How can a small helical protein cover a greasy surface while also satisfying the charges around it? That was the problem posed by this site on a DUF4252 domain-containing protein from an uncultured Alistipes species, where strands and helices present hydrophobic side chains bordered by acidic and basic ones. Every structure and binding outcome here was computed, not measured.

Target: MKRWLLILILLLPLAGTAQNRAFDEFYQSYAAETNVRSIELGRKMMEMMRRDADPELARLLDGIRSIRILAAQKPYPFLFRAQAYKVARDKAFELISRTDSKGPSVSFYFIEGSGERLSELLMLSDGDEEFIVLDICGVFDVRDISRLTQLGITSPTADGKP

Starting binder, an 84-residue minibinder: MSFEELKEIARFFYLALASILIALGKFVSEKDAEKLIDKLTKMLIKFVKKHGDDDSEEIIKLIKKYAKKTKKLVKKVKKKKKKQ

The binder's first helix lay against the target's strands, its second met the target's helices, and its third touched the edge of the site. All swaps were made in the binder, each time on the best design so far.

With alanine in place of Ser19, arginine in place of Lys39 and glutamate in place of Lys80, the first variant was predicted to be an inferior binder. Ala19 still rested on the target's Phe108, and Arg39 kept the salt bridges to its Asp54 and Glu56, though with less packing. Glu80 lost lysine's hydrogen bond to the backbone of target Arg98. That may have mattered, but the swaps could not be judged separately.

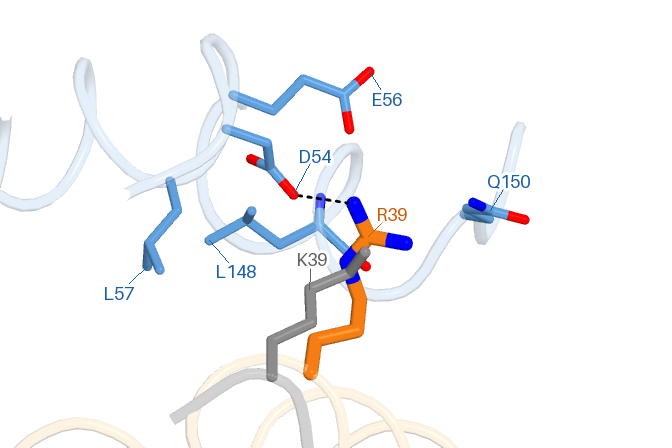
Arginine in place of Lys39 near target Asp54 and Glu56, with the old side chain gray, the new one orange and target residues blue. Only one of the repeated predictions is pictured each time, with dashes for its possible hydrogen bonds; some don't hold up in repeat predictions, and the text doesn't count them.

As for leucine in place of Phe27, the binder ended up binding far worse in the prediction. This loop phenylalanine had lain against the target's Val142, with a backbone hydrogen bond to its Ser146. The variant had no reliable placement, suggesting that a smaller, branched side chain could not substitute for the flat ring.

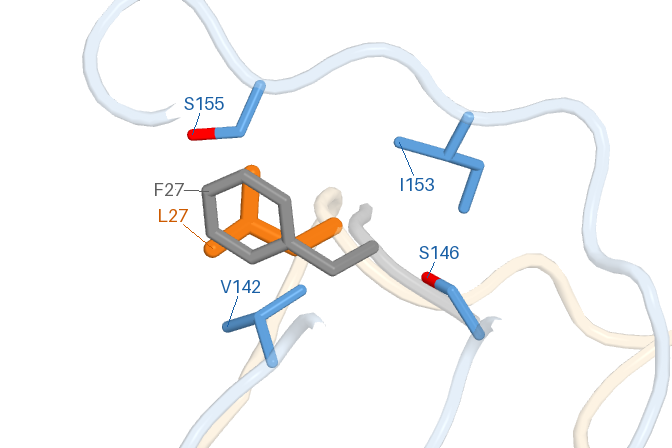
Leucine in place of Phe27, with target Val142 and Ser146.

Once serine replaced Glu8, tyrosine replaced Leu40 and arginine replaced Lys46, the modelled interaction weakened greatly. The original residues had respectively paired with the target's Arg37, touched its Leu57 and leaned on its Asp52. Serine cannot form a salt bridge, and tyrosine needs more room than leucine, but without a trustworthy pose neither explanation could be checked.

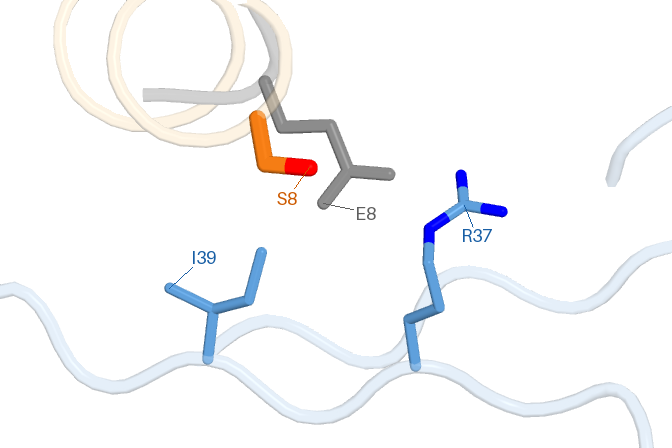
Serine in place of Glu8 near target Arg37 and Ile39, with the variant laid onto the earlier pose.

Applied to the starting binder, arginine in place of Lys50 was predicted to be beneficial. Lysine had only grazed the target's Asp52, whereas arginine formed a salt bridge with it. The longer reach and broad guanidinium group apparently outweighed the like charge of target Arg51 nearby. Binder Phe13 also picked up target Leu61, and this variant became the best design so far.

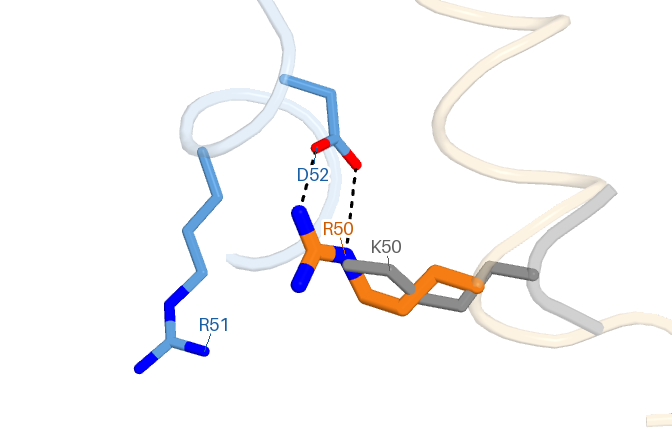
Arginine in place of Lys50, with target Arg51 and Asp52.

Introducing leucine in place of Ile20 gave a decline in predicted binding. Isoleucine had touched the target's Leu60, Leu121, Ile136 and Phe140; leucine retained only Leu121 and Phe140. These isomers branch at different carbons, so the pocket seemed sensitive to shape as well as greasiness. Ile20 stayed.

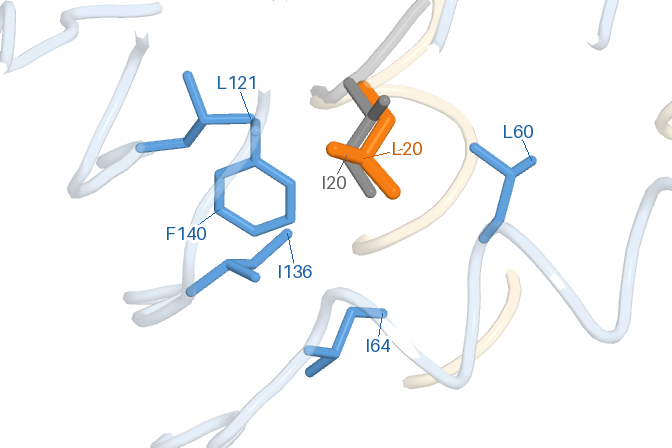
Leucine in place of Ile20 among target Leu60, Ile64, Leu121, Ile136 and Phe140.

With asparagine in place of Arg11, glutamine in place of Leu24 and isoleucine in place of Leu44, the binder proved far inferior in the model. Asn11 lost the salt bridge to the target's Glu130, and Gln24 put a polar amide against its hydrophobic Val142 and Ile145. Either could have been costly. Position 44 hardly reached target Met49 before or after.

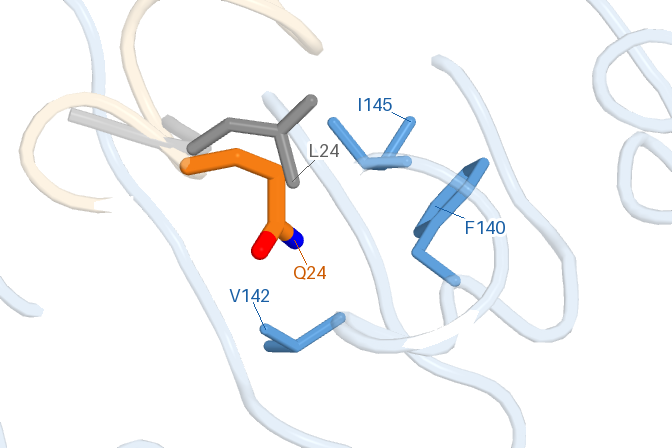
Glutamine in place of Leu24, with target Phe140, Val142 and Ile145.

As for asparagine in place of Glu34, arginine in place of Lys39 and threonine in place of Val77, computed binding ended up much worse. Position 34 had no lasting contact either way. Arg39 kept the bridge to the target's Asp54 but lost its Glu56, lying instead against its Leu148, Leu151 and Ile153. Thr77 loosened valine's contact with target Thr99. No single loss clearly explained so large a drop.

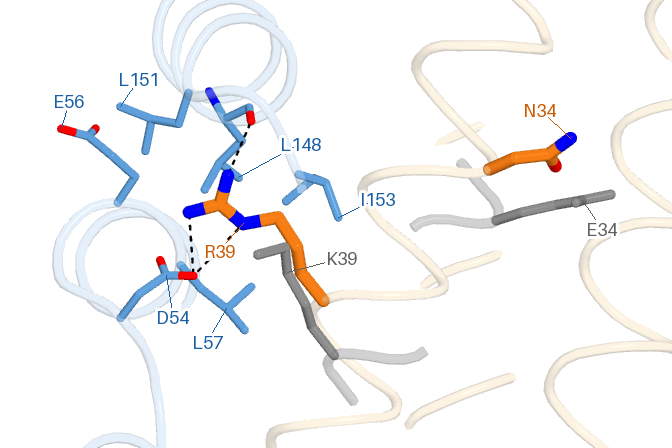
Arginine in place of Lys39 and asparagine in place of Glu34, with target Asp54, Glu56, Leu148, Leu151 and Ile153.

Once aspartate replaced Glu8, alanine replaced Ile22 and isoleucine replaced Lys81, the predicted interaction strengthened. Asp8 preserved the bridge to the target's Arg37, and Ile81 merely brushed its strand surface. Ala22 still touched target Phe108, which now also met binder Ala18 and Val77. The smaller residue may have let the helices settle around that ring, although credit belonged to the set. All three swaps were carried forward.

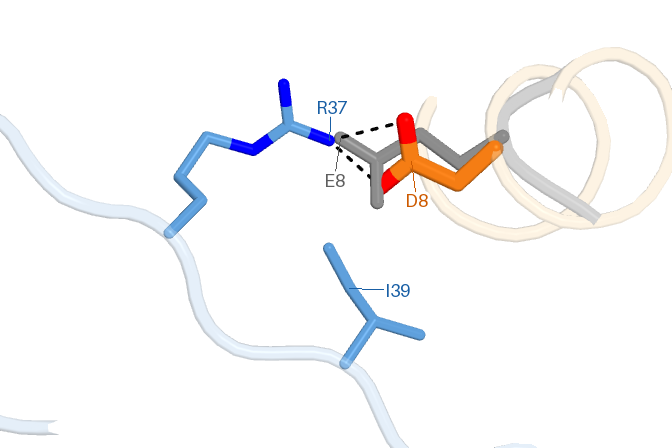
Aspartate in place of Glu8, with target Arg37 and Ile39.

Applied alone, arginine in place of Lys39 was predicted to be neutral. Both residues bridged the target's Asp54 and Glu56, so either positive group seemed adequate. This hinted that the companion swaps had caused the earlier declines involving Arg39. Lysine was retained.

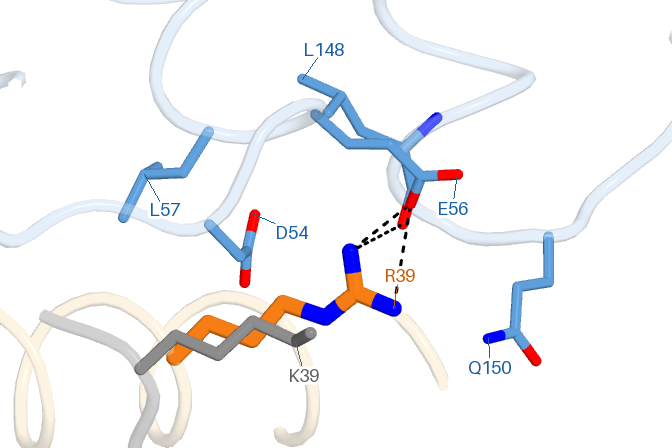
Arginine in place of Lys39, with target Asp54, Glu56 and Leu57.

Putting methionine in place of Ala22 brought a decline in modelled binding. Methionine still touched the target's Phe108, but binder Ala18 and Val77 lost that ring, and binder Leu73 lost target Val106. The long side chain probably propped the surfaces apart, so alanine stayed.

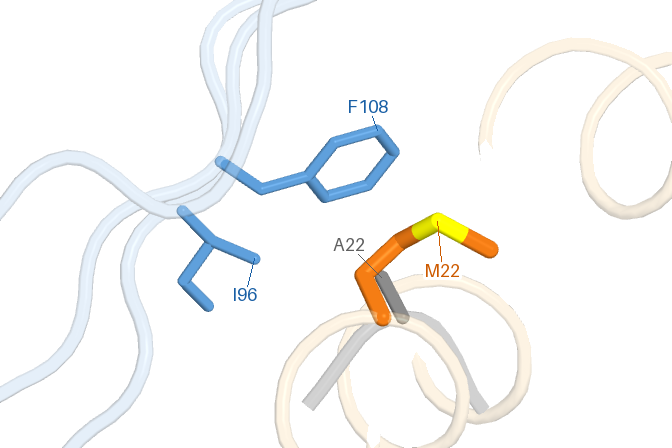
Methionine in place of Ala22, with target Ile96 and Phe108.

With glutamate in place of Ala22, the design was predicted to be a far inferior binder. Glu22 left the target's Phe108 and only skimmed its Ser101. The binder shifted, pulling its Ile9 and Phe13 off target Met45. Burying a carboxylate against a nonpolar surface costs hydration, which plausibly added to the penalty for bulk.

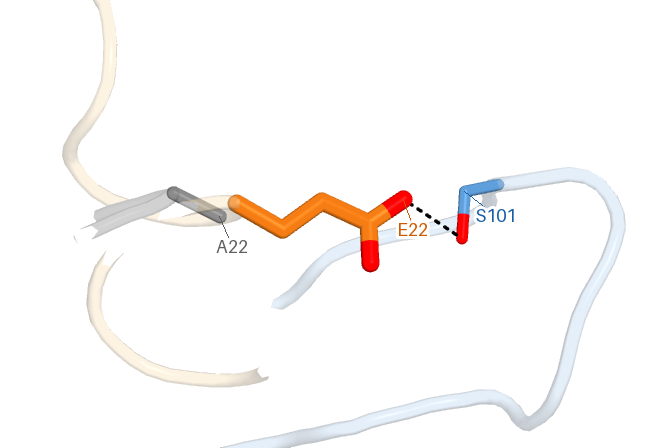
Glutamate in place of Ala22 near target Ser101, with the old binder laid onto the new pose.

As for tyrosine in place of Arg11, methionine in place of Leu73 and tyrosine in place of Lys80, the binder ended up with much poorer predicted binding. Tyr11 gave up the bridge to the target's Glu130, Met73 lost leucine's hold on its Val106 and Phe108, and Tyr80 found no stable partner. The pose moved too, so these losses could have been causes or consequences.

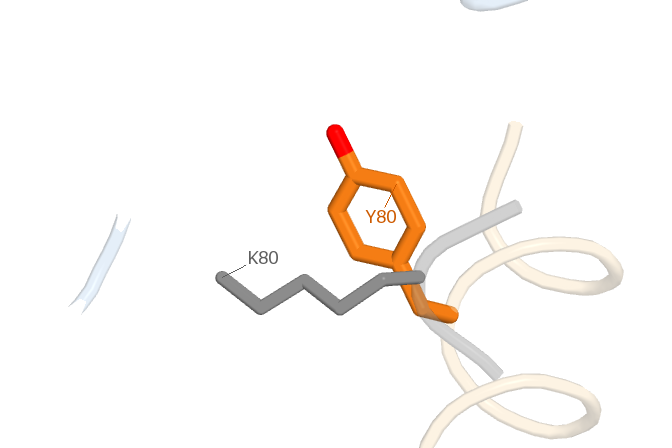
Tyrosine in place of Lys80, with the old binder laid onto the new pose and no target residue close enough to draw.

Once tyrosine replaced Phe12, alanine replaced Leu24 and tyrosine replaced Phe27, the computed interaction grew stronger. Tyr12 kept phenylalanine's contacts with the target's Ile39, Ile69, Ile132 and Leu134. Tyr27 stayed on target Val142, added Arg143 and made a backbone hydrogen bond to Ser146. Ala24 relinquished target Ile145, which binder Val28 took up. Perhaps the loop seated better with both rings preserved and a smaller neighbor, but no swap was isolated. All three were kept.

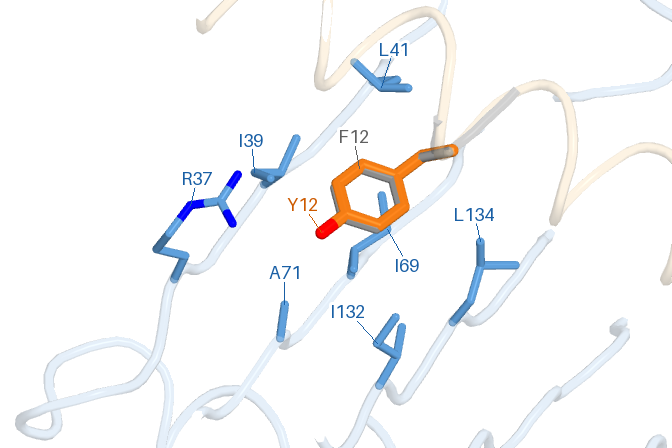
Tyrosine in place of Phe12 among target Ile39, Ile69, Ile132 and Leu134.

Applied together, glutamate in place of Asp8, tryptophan in place of Asp32 and tyrosine in place of Leu73 were predicted to be highly detrimental. In a shifted pose, Glu8 touched the target's Arg37 without a salt bridge, Trp32 lost its Thr149, and Tyr73 lost its Val106 and Phe108. Glutamate had bridged Arg37 in earlier designs, making the bulky aromatics likelier culprits.

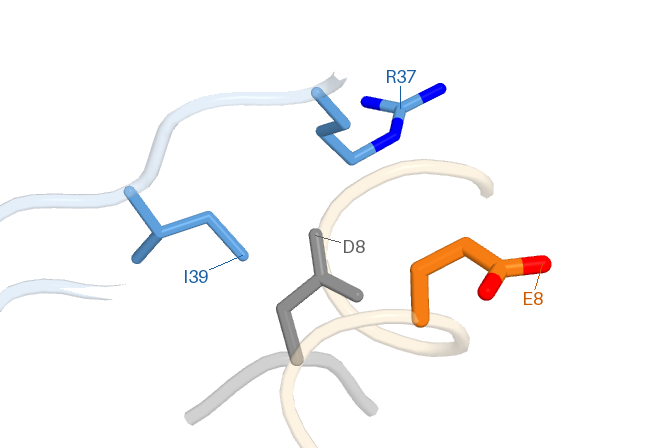
Glutamate in place of Asp8, with target Arg37 and Ile39.

Introducing arginine in place of Lys39 on this newer background gave no real shift in predicted binding. The bridges to the target's Asp54 and Glu56 persisted, and a new contact with its Leu57 brought no evident benefit. Lysine again remained.

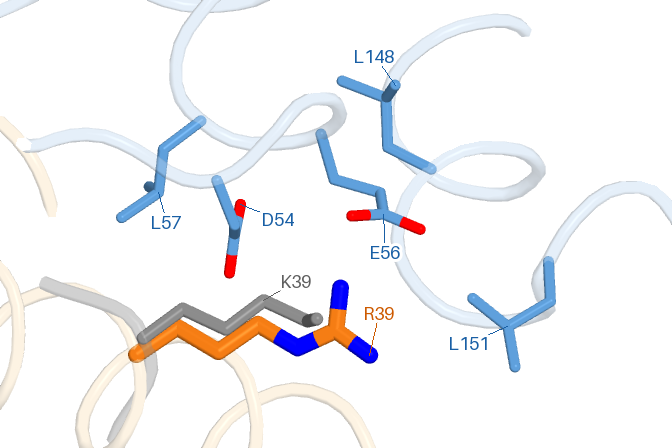
Arginine in place of Lys39, with target Asp54, Glu56, Leu57, Leu148 and Leu151.

The best design overall thus carried Asp8, Tyr12, Ala22, Ala24, Tyr27, Arg50 and Ile81. It had a confidently modelled interface and was predicted to bind far better than the start.

Final binder: MSFEELKDIARYFYLALASILAAAGKYVSEKDAEKLIDKLTKMLIKFVKRHGDDDSEEIIKLIKKYAKKTKKLVKKVKKKIKKQ

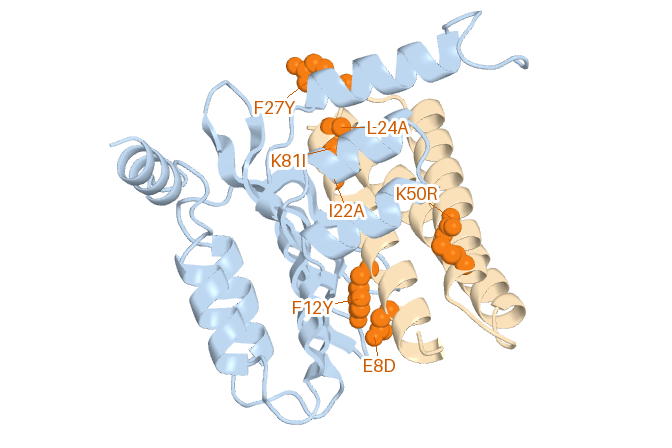
The final complex, with the target pale blue, the binder pale orange and side chains that differ from the start as orange spheres.

The predictions favored a closely fitted hydrophobic center. Aromatic rings at binder positions 12 and 13 covered the target's strands and methionine-rich helix, another at 27 lay on its Val142, and isoleucine suited position 20. Around target Phe108, the preferred arrangement was alanine at binder position 22 with leucine at 73. At the rim, the favored designs matched charges: an acid at binder position 8 for target Arg37, Arg11 for target Glu130, lysine or arginine at 39 for target Asp54 and Glu56, and Arg50 for target Asp52.

The predictions argued against leucine at binder positions 20 or 27 and against methionine or glutamate at 22. Less certainly, because these swaps came in groups, they also disfavored removing the charges at 8 and 11, placing a polar amide at 24, or enlarging the side chains at 32, 40 and 73.